Client: The target is a fungal thiamine pyrophosphokinase: MTTTLSPLPFLRSPSSTGHKPNPATTGLVILNTPIPAGDILQHIWQHSSFHICADGGANRLHDFDPSLTPSLIHGDLDSLRPDVRDFYTRKGVDVSLNDDQYSTDLAKCVGQTLRALPGATDVVVLGSLGGRVDHGLGLVSELGREALRRAPVRLWLVSEQSISFVLLKGKTGIEVPLAEGLSTQNVGIMPAYGLAHITIEGFEWDVQDWEMEMGGQVSSSNHLKRDMVTVETDKEVLFTVERRQH

The starting minibinder is: SVEEYLEELDKEFNKALKELYRESSPLYEQMEQVRQQIRQAEAAGDEARAEQLRKQLQQLMKQYFKVIRKYFKIFAPFNKKFAEGYAELRAQ

Computed backbone of the complex, before any changes:
């Protein structure tokens, strides 16, 4: 049986006629990285019912759109500005300390989201893969761990230029309708978690039992040729879809 | 127990990540400072200084990407252990 993943519904406008996620089973984690310009935050916000800021992520939300009120601000609180803390606590937002030095902001906030939404099917993570390479690699590595830890809950990393998610071992169908204008045809399949062999169909460069590893061959610049494509893999891989900029 | 193993593995992973950030962050900060100095030299028309700074930036980048390569060497083994451990936990 093939699992089907659909990254675009979380990005859809409220007025879209396309399928939309169930907000009651979708959480949003806002990391301490720049928030993408435009309406993408508000669209994801409306498709989710629990909104958590990781520490200084609350600064990002406040500076971007102070009319949006998160459900929780959580973390070691080192980077949370006092004025932002005061602003949200006056609005009734809980600010909870978790100073566990052996856990990360992402792990802490995904955990809190799943406690708040025990029936959660999806967690959208707003976090940058741009800018500092070391931070991006760390985030990709954590995403792999969280995808394994939280399965079958799906984790969607939304960045300025992409939406990225982990493909688990096996065969996965991926639905990316190009006509909606939310994405380009540009996709990447990255062996971020070790040596992988993939078989893919529906791409410009389809391959069969094709070995990938970082520092070797990778499918980092492939193109969708169909709205529904498949990836079969013997190892977790990172799938990245380029967001269309308007 | 598998649960205890995975908890300890998670702590080791997060510690490794913090140590890599401690190594890479000063290099990144130095690179950003040199990039700013290059922009200032270019704005002033001081091409000799700009070229010297570009050579300095190149050396910092080499050091930085040596650290970045450690990320790949470290994190793949952790992922393998996580995948095995969570598969075992779910089989119980």
């Amino acid at each position: 049986m093939t699992t089907t993943l659909s990254p675009l519904p979380f990005l859809r406008s409220p007025s879209s006629t396309g399928h939309k996620p169930n907000p009651a089973t979708t959480g949003l984690v806002i990391l301490n990285t720049p928030i993408p310009a435009g309406d993408i935050l508000q669209h994801i916000w409306q498709h989710s019912s629990f909104h958590i800021c990781a520490d200084g992520g609350a600064n990002r939300l406040h500076d971007f759109d102070p009319s949006l009120t998160p459900s929780l601000i959580h973390g070691d609180l080192d980077s949370l500005r006092p004025d932002v803390r005061d602003f949200y606590t006056r609005k009734g937002v809980d600010v909870s300390l978790n100073d566990d030095q052996y856990s990360t902001d992402l792990a802490k906030c995904v955990g809190q989201t799943l406690r708040a939404l025990p029936g959660a099917t999806d967690v959208v993570v707003l976090g940058s893969l741009g800018g500092r390479v070391d931070h991006g690699l760390g985030l990709v590595s954590e995403l792999g761990r969280e995808a394994l830890r939280r399965a079958p809950v799906r984790l969607w990393l939304v960045s300025e230029q992409s939406i990225s998610f982990v493909l688990l071992k096996g065969k996965t169908g991926i639905e990316v309708p190009l006509a909606e204008g939310l994405s380009t045809q540009n996709v990447g399949i990255m062996p971020a978690y070790g040596l992988a062999h993939i078989t893919i169909e529906g791409f410009e460069w389809d391959v069969q039992d094709w070995e990938m590893e970082m520092g070797g061959q990778v499918s980092s610049s492939n193109h969708l040729k169909r709205d529904m494509v498949t990836v079969e893999t013997d190892k977790e891989v990172l799938f990245t879809v380029e967001r269309r900029q308007h | 127990s598998v649960e205890e193993y995975l908890e300890e593995l998670d702590k080791e992973f997060n510690k490794a990540l913090k140590e890599l950030y401690r190594e890479s962050s000063p290099l990144y900060e130095q690179m950003e400072q040199v990039r700013q100095q290059i922009r200032q030299a270019e704005a002033a028309g001081d091409e000799a200084r700009a070229e010297q700074l570009r050579k300095q930036l190149q050396q910092l980048m080499k050091q930085y990407f040596k650290v970045i390569r450690k990320y790949f060497k470290i994190f793949a083994p952790f992922n393998k252990k996580f995948a095995e451990g969570y598969a075992e936990l779910r089989a119980q």

Consultant: All the structures and binding effects here are computed rather than measured, so they may be mistaken.

Client: What does L17S do? Leu17, in the binder's first helix, rests against the target's Glu142.

Consultant: Predicted binding is greatly reduced, and the mutant has no reliable placement on the target. Serine is probably too small and polar to replace leucine's hydrophobic packing.

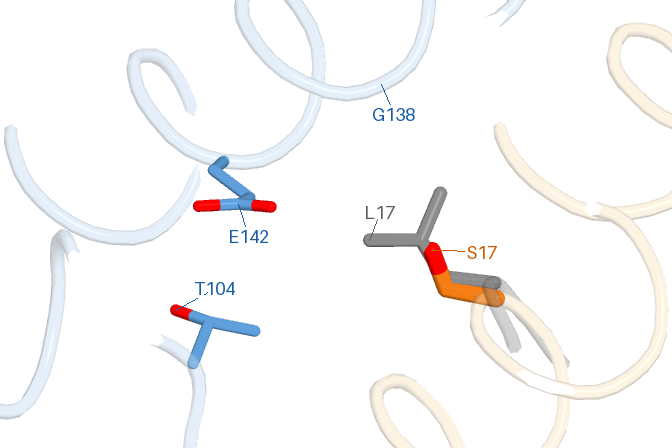
L17S beside the target's Thr104, Gly138 and Glu142, with the old side chain gray, the new one orange and target residues blue. Each close-up shows one of several predicted models, with close polar atoms joined by dashes; some don't hold up in repeat predictions, and the text doesn't count them.

Client: And L17T, at that same contact with Glu142?

Consultant: It scores far below the parent sequence. Thr17 makes no lasting contact with the target, which suggests the position needs a longer nonpolar side chain.

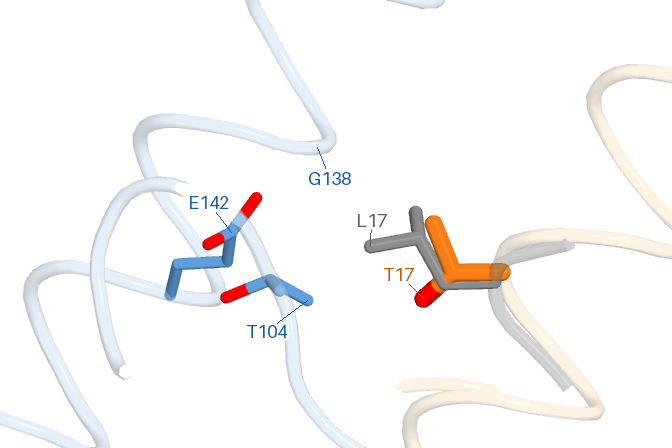
L17T near the target's Gly138 and Glu142.

Client: In the second helix, Ile68 lies against the target's Val133 and Asp134. What about I68W?

Consultant: The modelled interaction gets weaker. Trp68 meets the target's Leu137 instead, and the binder's Tyr71 loses its contact there, although Leu17 gains the target's Gly138. The large ring may not fit where isoleucine sat.

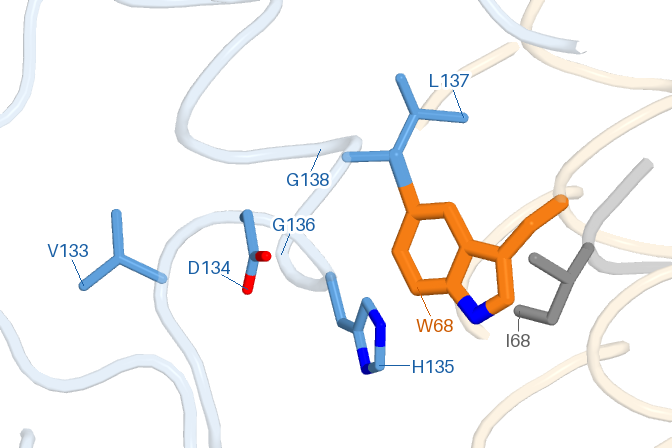
I68W with the target's Val133, Asp134 and Leu137.

Client: Further along that helix, Tyr86 packs against the target's Leu148 and Arg149. How does Y86W fare?

Consultant: It is predicted to weaken binding. Trp86 touches the same residues, so the contacts don't explain the drop.

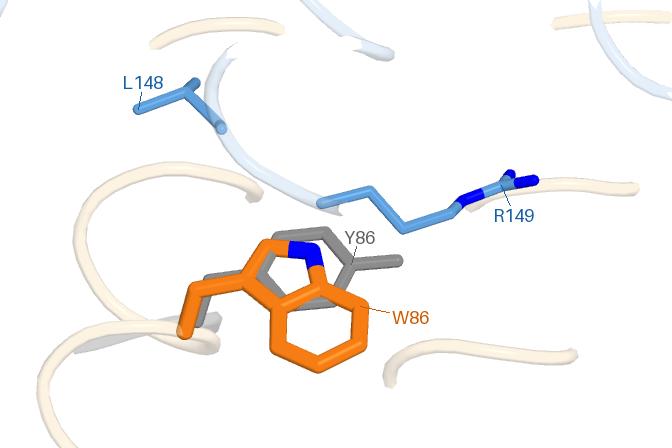
Y86W beside the target's Leu148 and Arg149.

Client: What about F72Y? Phe72, also in the second helix, sits against the target's Leu137 and Met214.

Consultant: Predicted binding is improved, and this mutant becomes the parent sequence. Tyr72 keeps Met214 and trades Leu137 for Gly194 in a target loop. Its hydroxyl may suit the loop's polar backbone while the ring preserves hydrophobic packing.

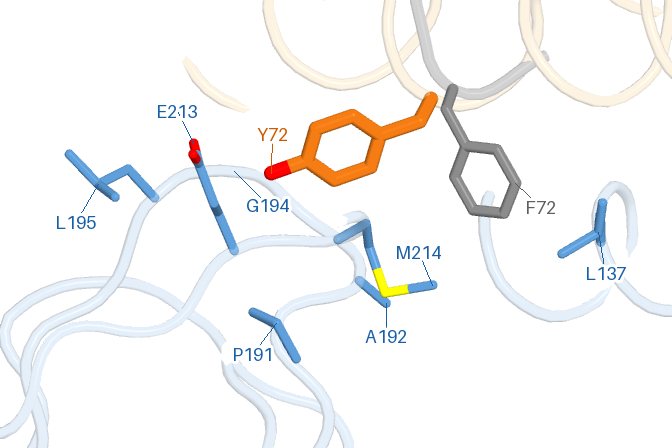
F72Y among the target's Leu137, Gly194 and Met214.

Client: The binder's Asn79 touches the target's Tyr193 and hydrogen-bonds to its Lys235. What happens with N79E?

Consultant: The modelled interaction gets much weaker, and no trustworthy bound arrangement emerges. Glutamate might seem a natural partner for lysine, but its extra length or its charge, near the target's Glu236, may be a poor fit.

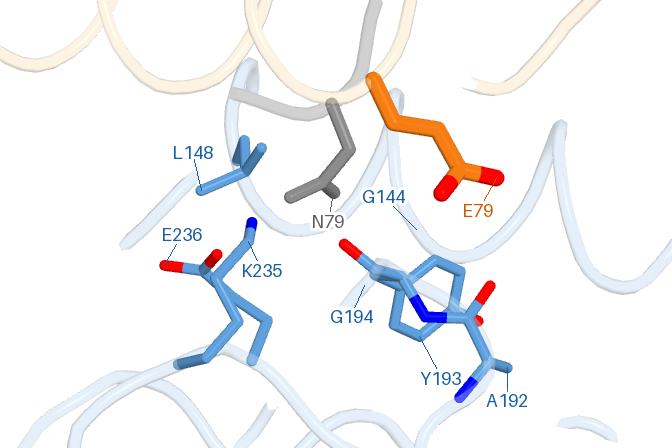
N79E with the target's Tyr193, Lys235 and Glu236.

Client: And A76S? Ala76, in the second helix, only grazes the target's Tyr193 and Gly194.

Consultant: Predicted binding is essentially unchanged, so the parent sequence keeps alanine. Ser76 brushes the same residues, and its hydroxyl apparently adds nothing useful.

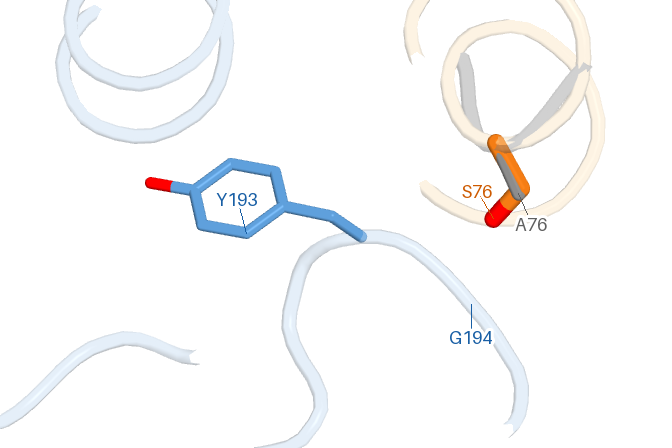
A76S near the target's Tyr193 and Gly194.

Client: What if Y86L replaces the ring lying against the target's Leu148 and Arg149?

Consultant: That mutant scores below the parent sequence. Leu86 holds Leu148 but loses Arg149, while contacts elsewhere shift both ways. Leucine probably lacks the reach and flat face to lie along the arginine.

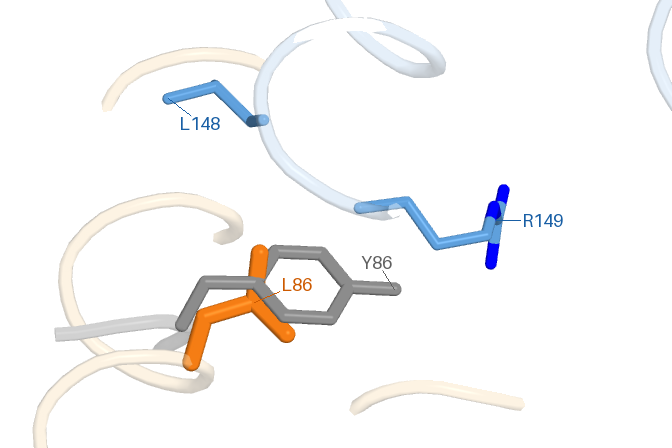
Y86L beside the target's Leu148 and Arg149.

Client: Phe82, a helical turn away, packs against the target's Arg145. What does F82I do?

Consultant: It is predicted to weaken binding sharply. Ile82 still touches Arg145, but the binder's Phe13 and Leu17 lose the target's Glu142, and Tyr72 loses Gly194. A branched side chain may seat the helices less well than a flat ring.

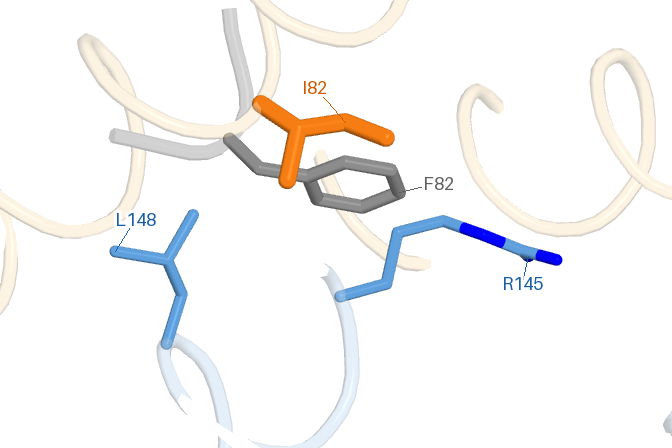
F82I with the target's Arg145 and Leu148.

Client: And F82Y, at the same Arg145 contact?

Consultant: Predicted binding is reduced. Tyr82 keeps that contact, but the binder's Asp10 loses its salt bridge to Arg145, and Ile68 loses the target's Leu137. The added hydroxyl may disturb the arginine's position.

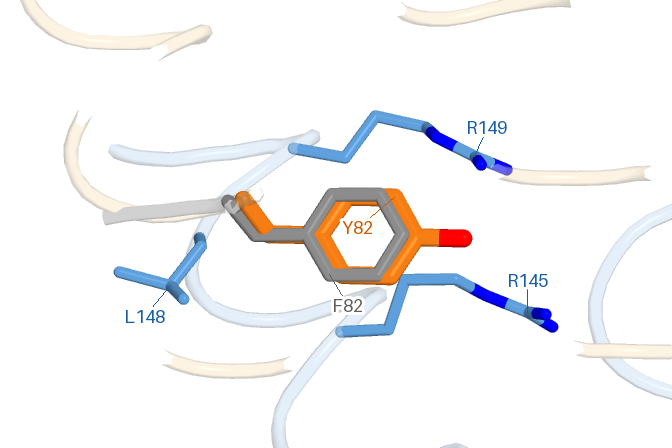
F82Y near the target's Arg145, Leu148 and Arg149.

Client: How about F75N? Phe75, in the second helix, covers the target's Ser141.

Consultant: The modelled interaction gets weaker. Asn75 hardly reaches Ser141 or Ala192. The binder's Phe13 loses Ser141 and Glu142, and Leu17 also loses Glu142, despite new hydrogen bonds elsewhere. The ring's bulk probably supports this whole patch.

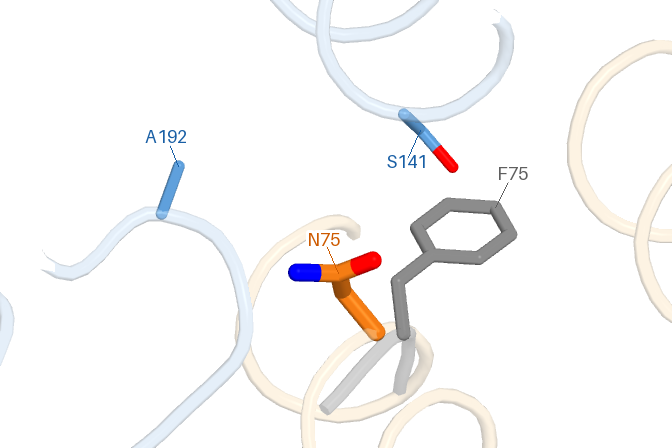
F75N with the target's Ser141 and Ala192.

Client: What does Y86D do to the position touching the target's Leu148 and Arg149?

Consultant: The mutant scores far below the parent sequence. Asp86 forms a salt bridge with the target's Arg145 but gives up both original contacts, and others rearrange. The charge pair apparently cannot make up for tyrosine's packing.

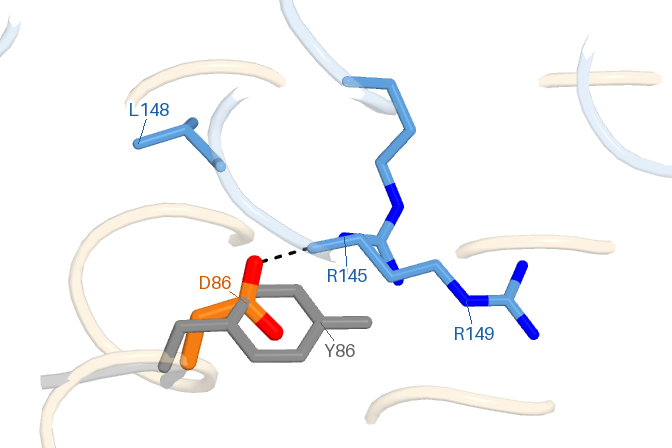
Y86D among the target's Arg145, Leu148 and Arg149.

Client: And F82E, replacing the ring against the target's Arg145?

Consultant: Predicted binding is severely reduced, with no dependable docking. Glutamate complements arginine's charge, but together with the isoleucine and tyrosine mutants, this suggests the site prefers a flat, wholly nonpolar ring.

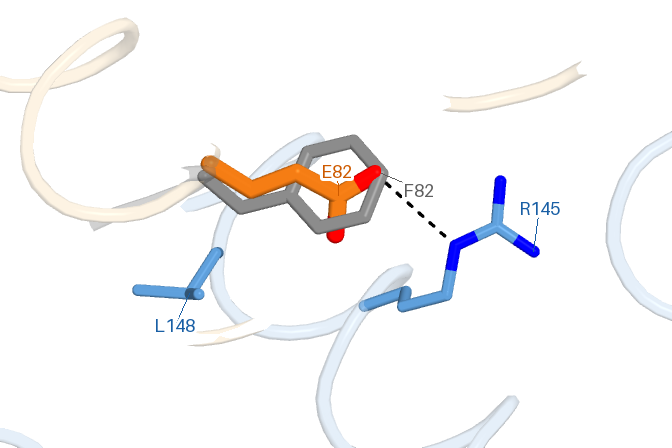
F82E near the target's Arg145 and Leu148.

Client: Leu20, in the first helix, has no consistent contact with the target. What about L20F?

Consultant: This change is predicted to strengthen binding, and it joins F72Y in the parent sequence. Phe20 reaches the target's Asp134 and Leu137. The binder's Tyr64 gains packing on Asp134 and a hydrogen bond to Val133's backbone, and Phe65 meets Val133. Ile68 and Tyr71 let go of Leu137, and Tyr72 stops packing on Gly194. The larger ring probably fills a gap that leucine left open.

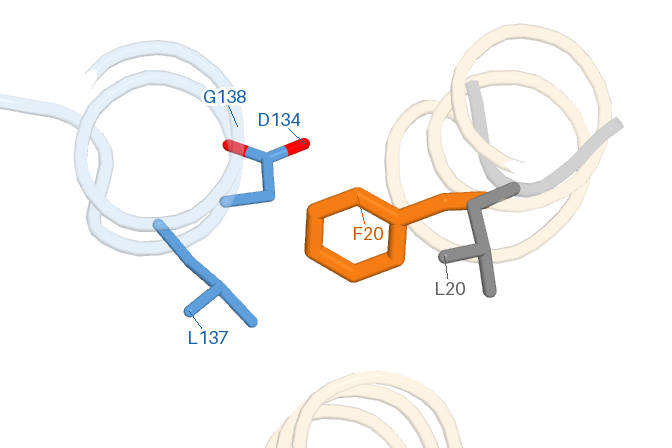
L20F with the target's Asp134, Leu137 and Gly138.

Client: With Phe20 present, what does A76S do? Ala76 still just skims the target's Tyr193 and Gly194.

Consultant: Here the mutant scores below the parent sequence, so alanine stays. Ser76 remains marginal, but Phe20 loses the target's Leu137 to Tyr71, and Tyr64 loses the contacts it had gained. Serine may nudge the binder away from the fit that benefits Phe20, so a change's effect can depend on the surrounding sequence.

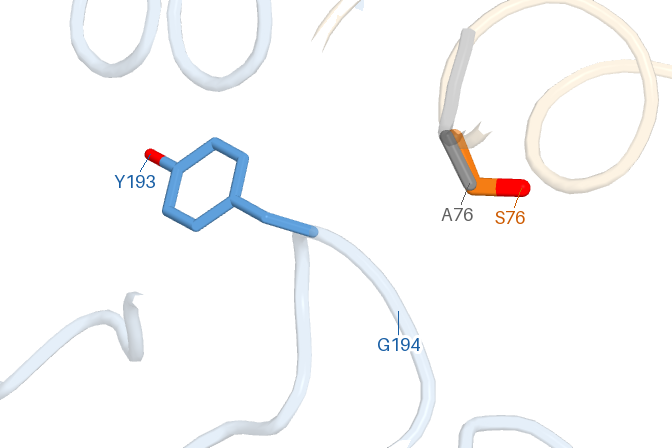
A76S beside the target's Tyr193 and Gly194.

Client: Arg90, near the binder's C-terminus, hydrogen-bonds to the backbone of the target's Leu148, Arg149 and Ala151. What about R90Y?

Consultant: The modelled interaction gets far weaker. Tyr90 keeps the bonds to Leu148 and Arg149 but misses Ala151. The binder's Tyr64 and Tyr72 also lose backbone bonds to Val133 and Pro191, respectively. Arginine's positive, branched tip probably caps the carbonyls at the end of this target helix better than a hydroxyl can.

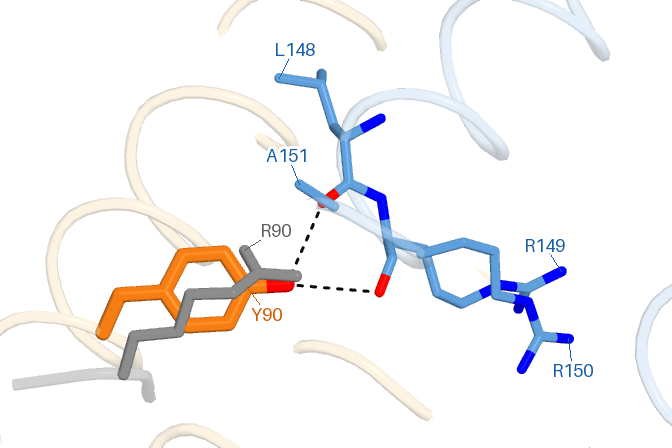
R90Y with the target's Leu148, Arg149 and Ala151.

Client: Which design comes out best overall?

Consultant: The one carrying F72Y and L20F, which scores far above the start and has a confidently predicted interface: SVEEYLEELDKEFNKALKEFYRESSPLYEQMEQVRQQIRQAEAAGDEARAEQLRKQLQQLMKQYFKVIRKYYKIFAPFNKKFAEGYAELRAQ

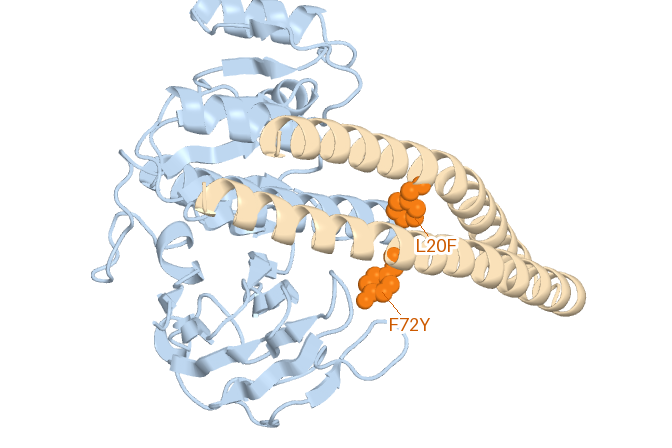
The final complex, with the target pale blue, the binder pale orange and the changed side chains as orange spheres.

Client: So what does this target want from a binder?

Consultant: The predictions favor hydrophobic packing along the target helix running from Val133 to Arg150. On the binder, that means Phe20 and Ile68 around Asp134, Leu17 at Gly138 and Glu142, Phe13 and Phe75 at Ser141, Phe82 on Arg145, and Tyr86 across Leu148 and Arg149.

They also favor well-placed polar groups: Tyr72 bonding to the backbone of the target's Pro191 and Gly194, neutral Asn79 at Lys235, and Arg90 at the helix end. The binder's Asp10 pairs with Arg145 and Arg149, and its Asn14 bonds to Tyr102's backbone, though these positions, like Phe13, are untested.

The predictions argue against small polar residues at binder positions 17 and 75, tryptophan at 68 or 86, leucine at 86, isoleucine at 82, and tyrosine at 82 or 90. Alanine is the safer choice at 76. Acidic residues at 79, 82 and 86 are strongly disfavored, even with positive target residues close by.